# Designing a minibinder for a PAS domain-containing protein

The target is a PAS domain-containing protein from Alphaproteobacteria.

Target sequence: MPAPSLHEIEIDQIPSDHPIAVFTQYFGKHKNRHGLLVAEEVDVLTFPTVLPWVLILDELGSKNSEDHTFIYRFVGTGCATLFGVDYTGFLFGDSLPPEATEARYREFLRVQETRKPIYTYTSVPLEGREFKEIYRCCFPATKSGSDLVDRFYCVIAETDRRIRPRP

Starting binder: NNKKEMIKANLKTLIRKLSKGKVNSEEMRELMREYFKELEEMKDEMTEKELKEYEELKKQMEEVEKKN

Structure prediction before any mutation:
């Protein structure tokens, strides 16, 4: 079965109590002058209801590399349950069909260039009877506190997921 | 077992990227070496199929290191 396409959407199409909308508010308040979250300043304890739906990607390699290599640094328990596997420690790309991998790489590069999150909708096929519809957004961050985008805080959850915005 | 599969997958990815010259980073070469060392420490737990795959990866890593 071919991989589902990513469909770009606007944040106003996502309910305000969805994990992505809650994290969008946090991102807006805490991004630095370059439009990025600063990794050492992100306090995961301030949003425990969002954390299960967060996963973190770090870019590896030197700035002279032509190939962008990402690693899963953290996979929230909700994400792990949704995917059926905890990707923590894996390099990004080999667990997905090639066309799905390429689409996500293009999204990452666009976010690195624009410093603006891209909100998407897609579906995950389930074994023959039912599939989950999800929203995805990867928020750009820097490990160094500069304008270098070398981390993403990605929020991924079912479209019908609802959480409280505060602990 | 899950750690072994993760290490094998990551090692394959790093070897592929380094062999094509698209990534030429000492950080990535060090990571490749670290993953290979961890995989080598698991040899006693490998099936015959896994040992064949291990030897193929070892050969590929050695070819990548010769390019360096």
């Amino acid at each position: 079965m071919p991989a589902p396409s990513l469909h770009e959407i606007e944040i106003d199409q996502i309910p305000s109590d969805h994990p992505i909308a809650v994290f969008t508010q946090y991102f807006g308040k805490h991004k630095n002058r370059h439009g990025l979250l600063v990794a050492e300043e992100v306090d995961v304890l301030t949003f425990p209801t969002v954390l299960p739906w967060v996963l973190i990607l770090d870019e590896l390699g030197s700035k002279n590399s032509e190939d962008h290599t990402f690693i899963y640094r953290f996979v929230g328990t909700g994400c792990a349950t949704l995917f059926g596997v905890d990707y923590t420690g894996f390099l990004f790309g080999d667990s997905l069909p090639p066309e799905a991998t390429e689409a996500r790489y293009r999204e990452f590069l666009r976010v690195q260039e624009t410093r603006k999150p891209i909100y998407t909708y897609t579906s995950v096929p389930l074994e023959g009877r039912e599939f989950k519809e999800i929203y995805r957004c990867c928020f750009p961050a820097t490990k160094s506190g500069s304008d270098l985008v070398d981390r993403f805080y990605c929020v991924i959850a079912e479209t019908d997921r609802r959480i409280r915005p505060r602990p | 077992n899950n750690k072994k599969e993760m290490i094998k997958a990551n090692l394959k990815t790093l070897i592929r990227k380094l062999s094509k010259g698209k990534v030429n980073s000492e950080e990535m070469r060090e990571l490749m070496r670290e993953y290979f060392k961890e995989l080598e420490e698991m040899k006693d737990e490998m099936t015959e199929k896994e040992l064949k795959e291990y030897e193929e990866l070892k050969k590929q890593m050695e070819e990548v290191e010769k390019k360096n």

Every structure here, and every verdict on whether binding rises, falls or holds steady, is computed rather than measured.

## The binder's loop and the helices on either side

The first step is S25Q+M28T. The binder's loop residue Ser25 grazes the target's Gly61 and Ser62, while Met28, in helix 2, rests against the target's Leu60 and Thr69. Is this variant predicted to improve on the starting design, our reference for now? No, it is a step backward. Neither new residue keeps a steady contact, although the binder's Lys22 gains bonds to the target's Ser65 and Glu66. Lost packing may be responsible, but the two replacements cannot be judged separately.

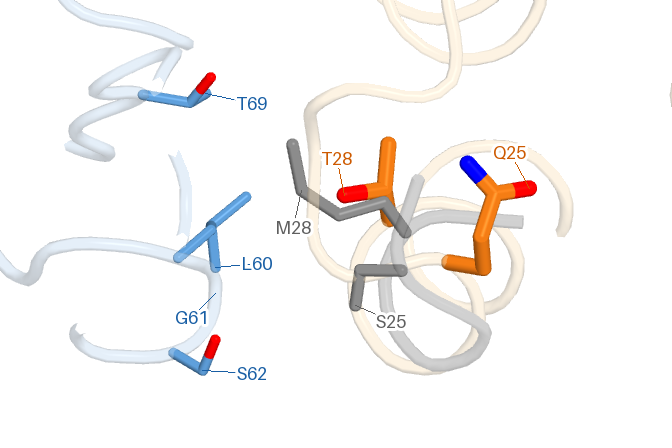
S25Q+M28T near the target's Leu60, Gly61, Ser62 and Thr69, with old side chains gray, new ones orange and target residues blue. Each close-up shows one of several predicted models, with close polar atoms joined by dashes; the text goes by what most predictions agree on, which may be fewer bonds.

In helix 1, the binder's Asn10 hydrogen-bonds to the backbone of the target's Gly89 and Leu91 and lies against Phe90 and Leu91. Could N10F cost the binder some of its grip? Yes, the predicted grip loosens greatly, and the binder can no longer be placed with confidence. Phenylalanine cannot supply those hydrogen bonds, and its ring is probably too large for the space.

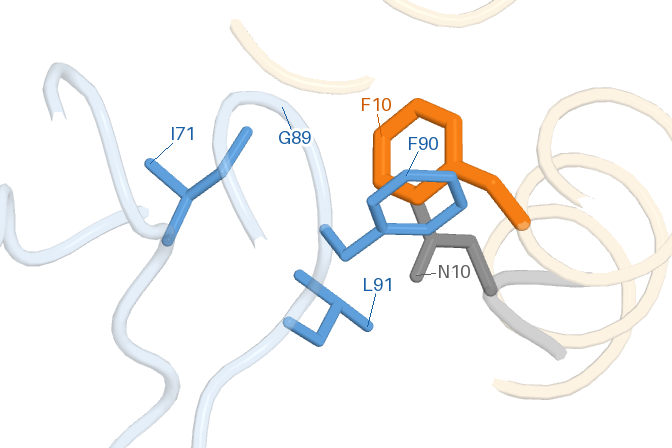
N10F with the target's Ile71, Gly89, Phe90 and Leu91.

N10S replaces the same backbone-bonding asparagine with serine. Is this variant a stronger binder? Yes, it is predicted to be stronger, and it becomes the reference. Ser10 keeps the hydrogen bond and packing with the target's Leu91, and the binder's Ala9 now meets the target's Asp94. A smaller polar side chain may let the helix settle more comfortably.

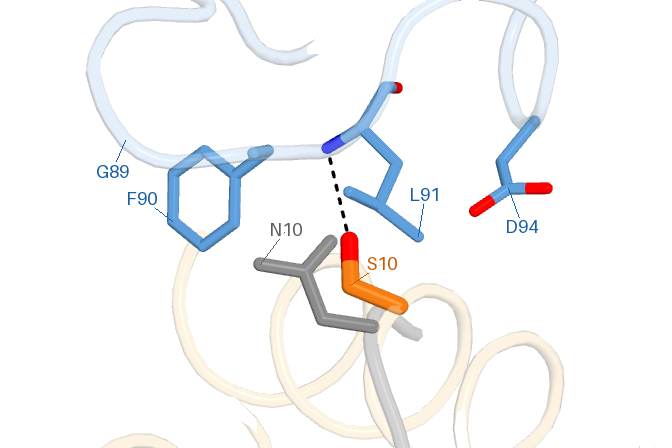
N10S with the target's Gly89, Phe90, Leu91 and Asp94.

Next comes I7A+N24D. The binder's Ile7 leans on the target's Phe90, while Asn24, in the loop, has no lasting contact. Does the binder bind better with this pair? Yes, better in the prediction, and both replacements are carried forward. Ala7 only brushes Phe90 and Asp24 stays free of the target, but the binder's Tyr35 now packs against Phe90. Trimming position 7 may make room for that ring, though either replacement could account for the gain.

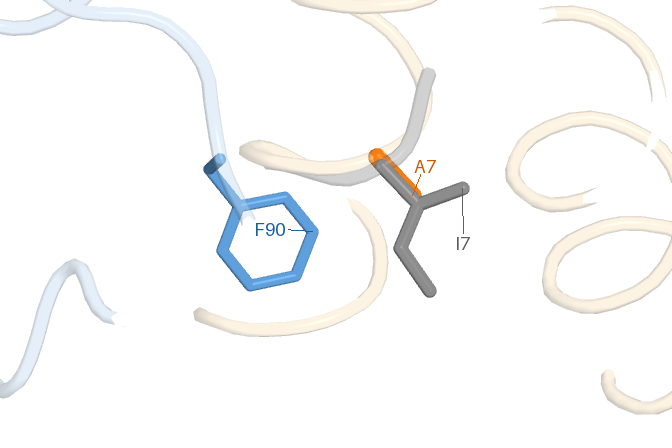
I7A beside the target's Phe90.

The binder's Val23 lightly touches the target's Ser65 and Asp67. Is the binder worse after V23D? No, it is predicted to bind about the same, so valine stays. Asp23 rests against Ser65, a contact that apparently adds little.

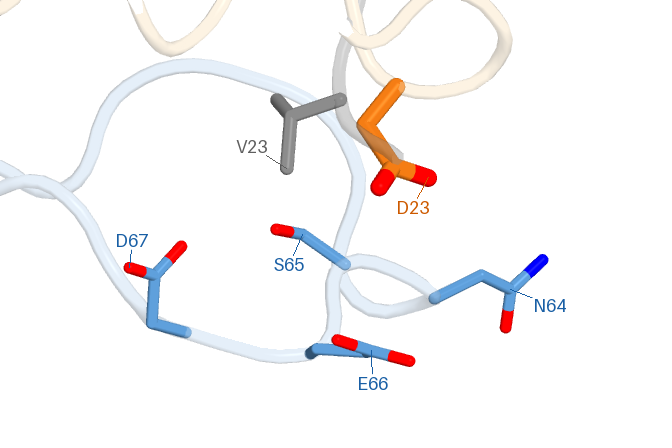
V23D with the target's Asn64, Ser65, Glu66 and Asp67.

Now M28T is tried alone, with the binder's Met28 still against the target's Leu60 and Thr69. Does the variant hold on as well as before? Yes, and even better by the computation, making it the new reference. Thr28 keeps the Leu60 contact, and the binder's Lys22 settles against the target's Asp67, although Lys17 stops packing against Thr69. A compact side chain seems to suit this spot. The earlier setback may reflect S25Q, or the different design in which that pair was tested.

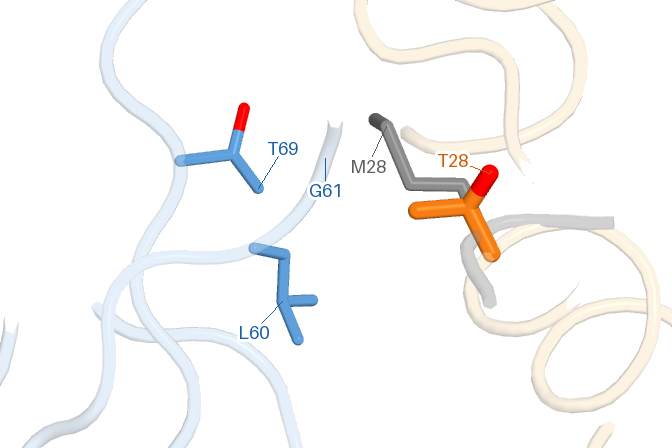
M28T with the target's Leu60, Gly61 and Thr69.

## Around the target's Asp67

The binder's Lys17, in helix 1, lies against the target's Asp67, forms a salt bridge with it and hydrogen-bonds to Thr69. Would K17R be predicted to improve on the reference? No, it sets the design back. Arg17 retains the packing and hydrogen bond but loses the salt bridge. Its broader charged group probably fits the geometry less well than lysine's tip.

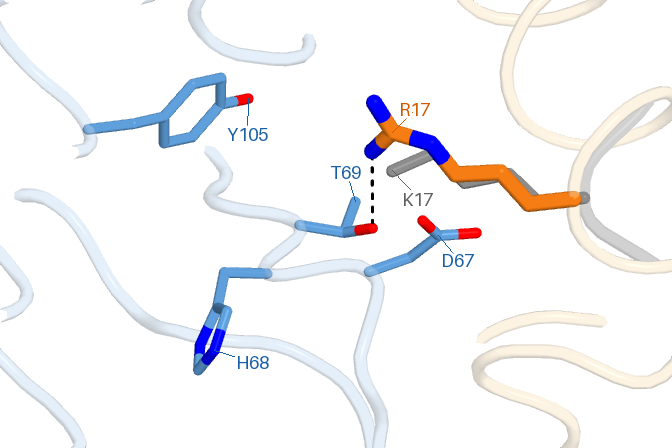
K17R with the target's Asp67, His68, Thr69 and Tyr105.

In K3R+K22E, the binder's Lys3 starts out skimming the target's Phe90, and Lys22 sits against Asp67. Could this pair weaken the binder's hold? Yes, the modelled hold slackens. Arg3 makes fuller contact with Phe90, but Glu22 puts a negative charge beside Asp67. Repulsion is the likely cause, although this step does not isolate it.

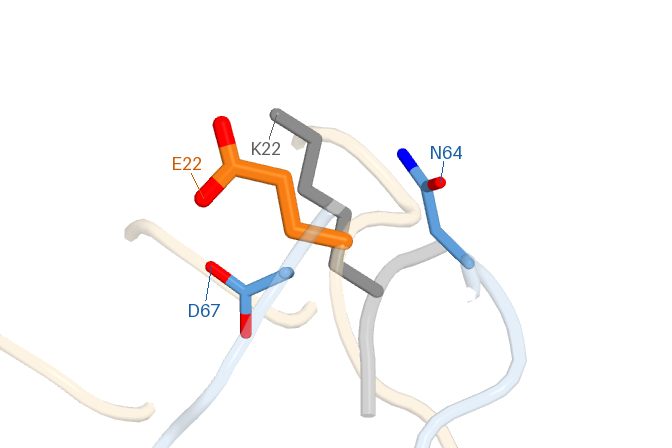
K22E with the target's Asn64 and Asp67.

In the current reference, the binder's Val23 grazes the target's Leu60, Gly61, Asp67 and Thr69. Does V23H make a stronger binder? No, it is predicted to be weaker. His23 hydrogen-bonds to the target's Thr69 and the backbone of Gly61 and Asp67, and touches Ser62. The binder's Tyr35 also reaches the target's Leu91, but Thr28 loses Leu60. The ring may win its polar contacts at the expense of neighbouring packing.

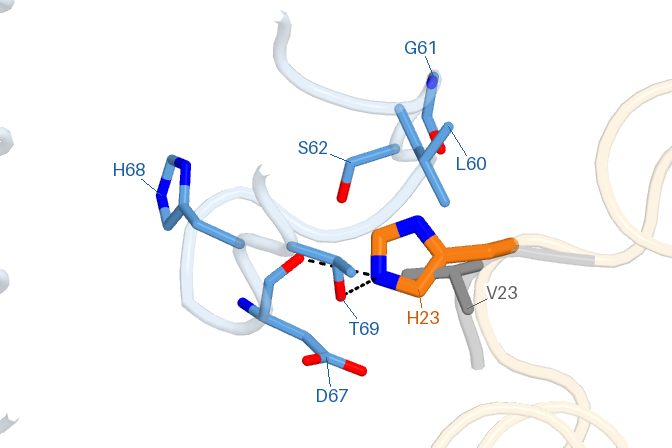
V23H with the target's Leu60, Gly61, Ser62, Asp67, His68 and Thr69.

## Helix 2 and the loop before it

The binder's Glu38 makes only glancing contact with the target's Phe90. Is binding better with E38P? No, it is predicted to be worse. Pro38 has no steady contact, and gains elsewhere, at the binder's Lys3, Lys17 and Lys22, do not compensate. Proline lacks the backbone hydrogen a helix needs, so it may disturb helix 2.

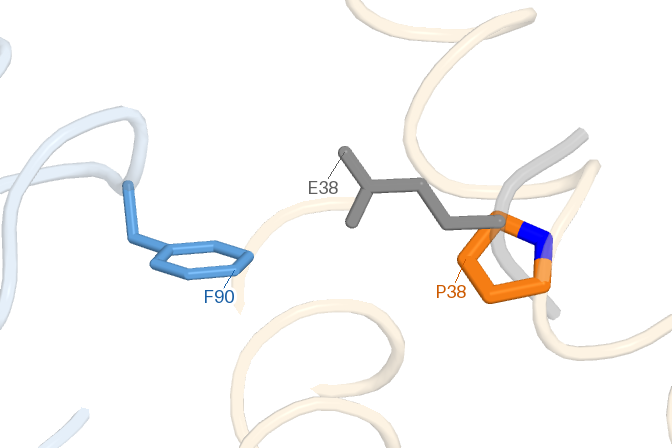
E38P near the target's Phe90.

The binder's Glu27 lies against the target's Leu60 and forms a salt bridge with Arg73. Does E27R leave the binder worse than the reference? Yes, far worse in the model. Both contacts vanish, and Arg27 ends up near the target's Lys143. Reversing the charge probably trades attraction for repulsion on this positive patch.

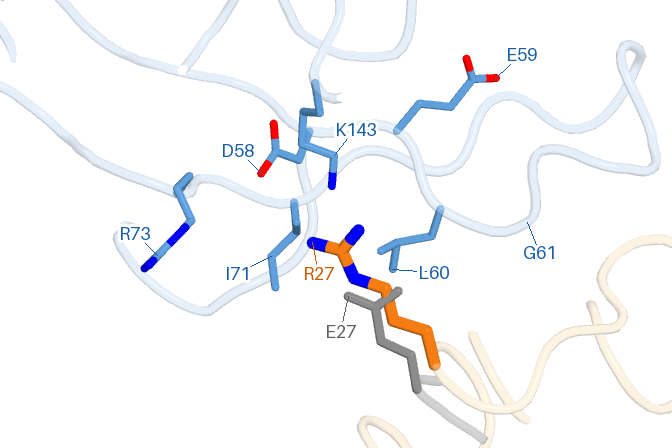
E27R with the target's Asp58, Glu59, Leu60, Gly61, Ile71, Arg73 and Lys143.

D24K+L31F changes the binder's Asp24, which has no stable partner on the target, and Leu31, which nestles against the target's Leu60 and Ile71. Does this variant hold on as well as before? No, it is predicted to hold less well. Lys24 brushes the target's Asn64, and Phe31 keeps leucine's partners. The binder's Glu27 gains a backbone bond to the target's Gly61 and Tyr35 reaches Leu91, but the Arg73 salt bridge and the packing of Thr28 on Leu60 are lost. Either the larger ring or the reversed charge might shift helix 2.

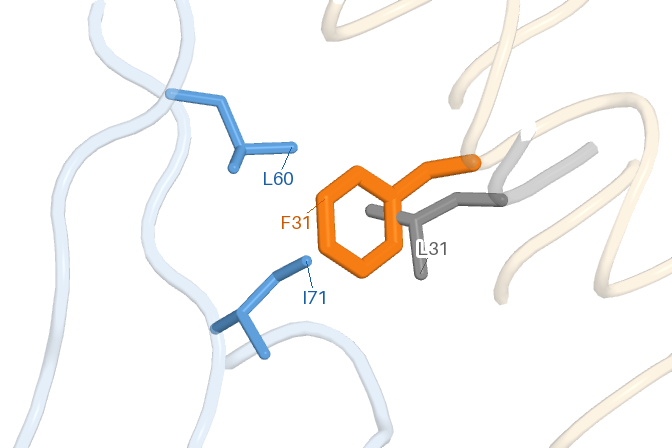
L31F with the target's Leu60 and Ile71.

## Helix 1 and the loop after it

The binder's Met6 fits against the target's Val85, Tyr87 and Phe90. Is M6W expected to be an improvement? No, it is a large step backward. Trp6 still touches Tyr87 and Phe90 and reaches Ser95, but leaves Val85. A rigid double ring probably cannot follow this surface as flexible methionine does.

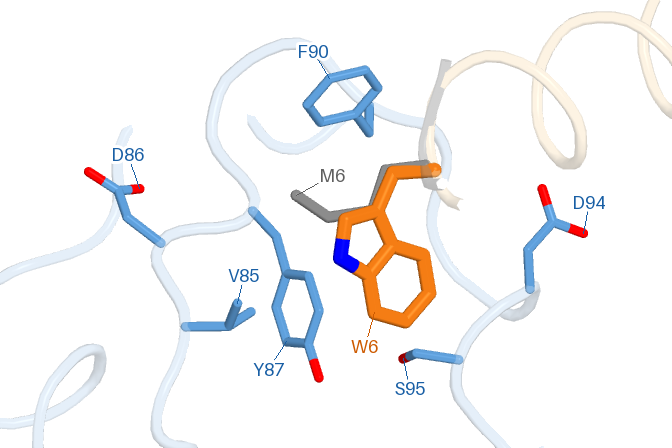
M6W with the target's Val85, Asp86, Tyr87, Phe90, Asp94 and Ser95.

K17E returns to the binder lysine that pairs with the target's Asp67 and bonds to Thr69. Could it cost some grip? Yes, the predicted grip loosens sharply. Glu17 retains only a faint contact with Thr69. Like arginine, it loses the salt bridge, but it also matches the charge of Asp67, which plausibly explains the larger penalty.

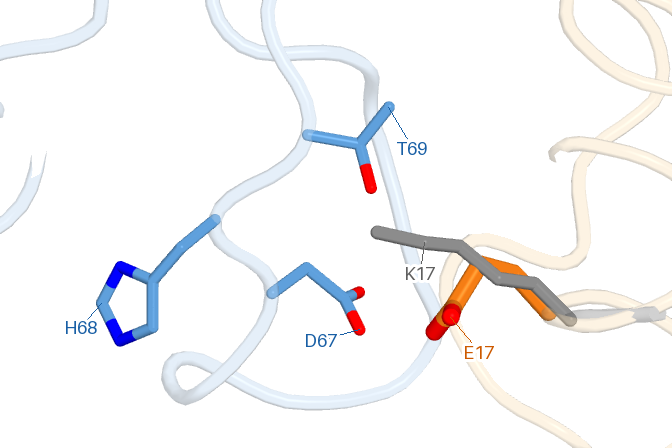
K17E with the target's Asp67, His68 and Thr69.

D24Y replaces the binder's Asp24, still without a steady target contact. Is this variant stronger? No, it is predicted to be much weaker. Tyr24 just reaches the target's Gly61 and Asp67. The binder's Lys17 regains packing against the target's Thr69, while Thr28 loses Leu60. These small shifts hardly explain so large a drop; aspartate may help shape the loop leading into helix 2.

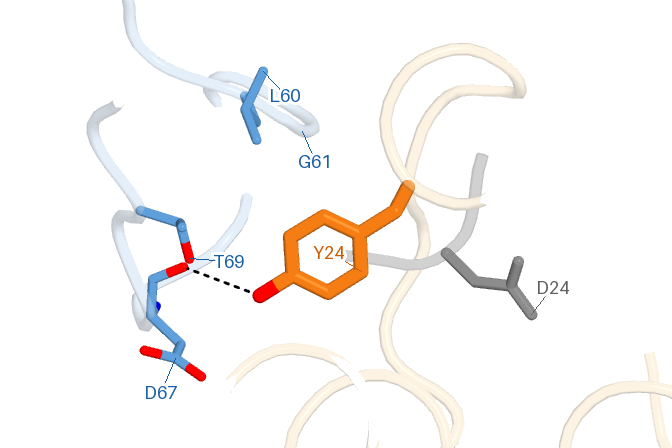
D24Y with the target's Leu60, Gly61, Asp67 and Thr69.

With K3R+A9N, the binder residues replaced are Lys3, which skims the target's Phe90, and Ala9, which rests on Asp94. Does the binder bind better? No, the prediction is about the same, and neither replacement is kept. Arg3 again packs against Phe90, and Asn9 keeps the Asp94 contact. Unless their effects cancel, both are tolerated, which casts further suspicion on K22E in the earlier pair.

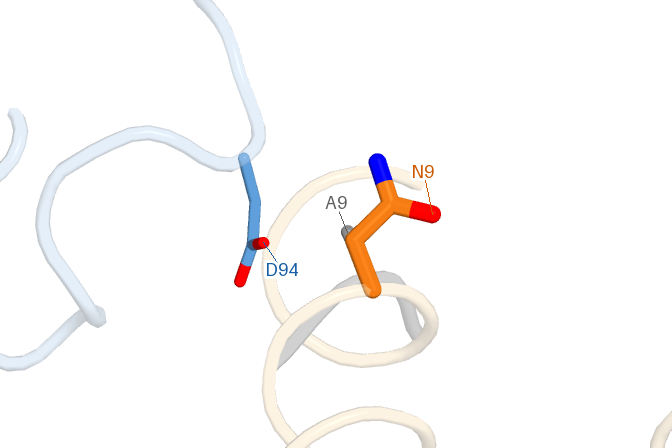
A9N beside the target's Asp94.

## The whole interface

The best design carries I7A+N10S+N24D+M28T. It is predicted to bind far better than the starting design, with a confidently modelled interface.

Final binder: NNKKEMAKASLKTLIRKLSKGKVDSEETRELMREYFKELEEMKDEMTEKELKEYEELKKQMEEVEKKN

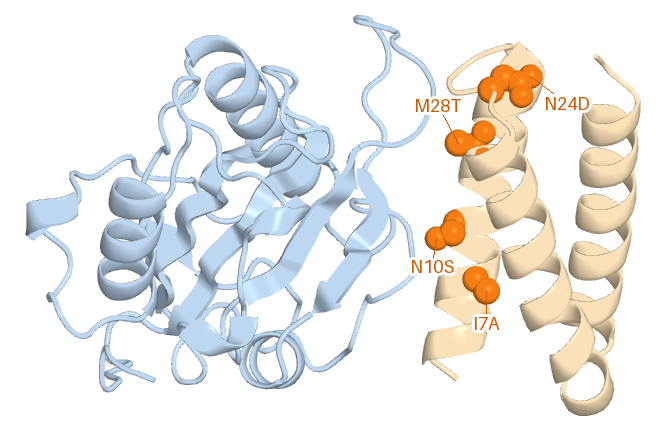
The final complex, with the target pale blue, the binder pale orange and side chains that differ from the start as orange spheres.

Along helix 1, the predictions favor a flexible hydrophobic residue, Met6, against the target's Val85, Tyr87 and Phe90, and a small hydrogen-bonding residue, Ser10, at the backbone of Leu91. The binder's Thr13 and Leu14 also cover Leu91, with Thr13 bonding to the target's Asp94, though neither was varied. From helix 2, Thr28 rests on the target's Leu60, Leu31 on Leu60 and Ile71, and Tyr35 on Phe90 while bonding to the backbone of Gly89.

The predictions also favor matched charges: lysine specifically at binder position 17 and probably a positive residue at 22, both facing the target's Asp67, and glutamate at 27 facing Arg73. Ala7 and Asp24 are favored as a pair. They disfavor reversing those charges, putting proline at 38 in helix 2, and adding bulky rings at 6, 10, 23 or 24, even when a ring brings new contacts.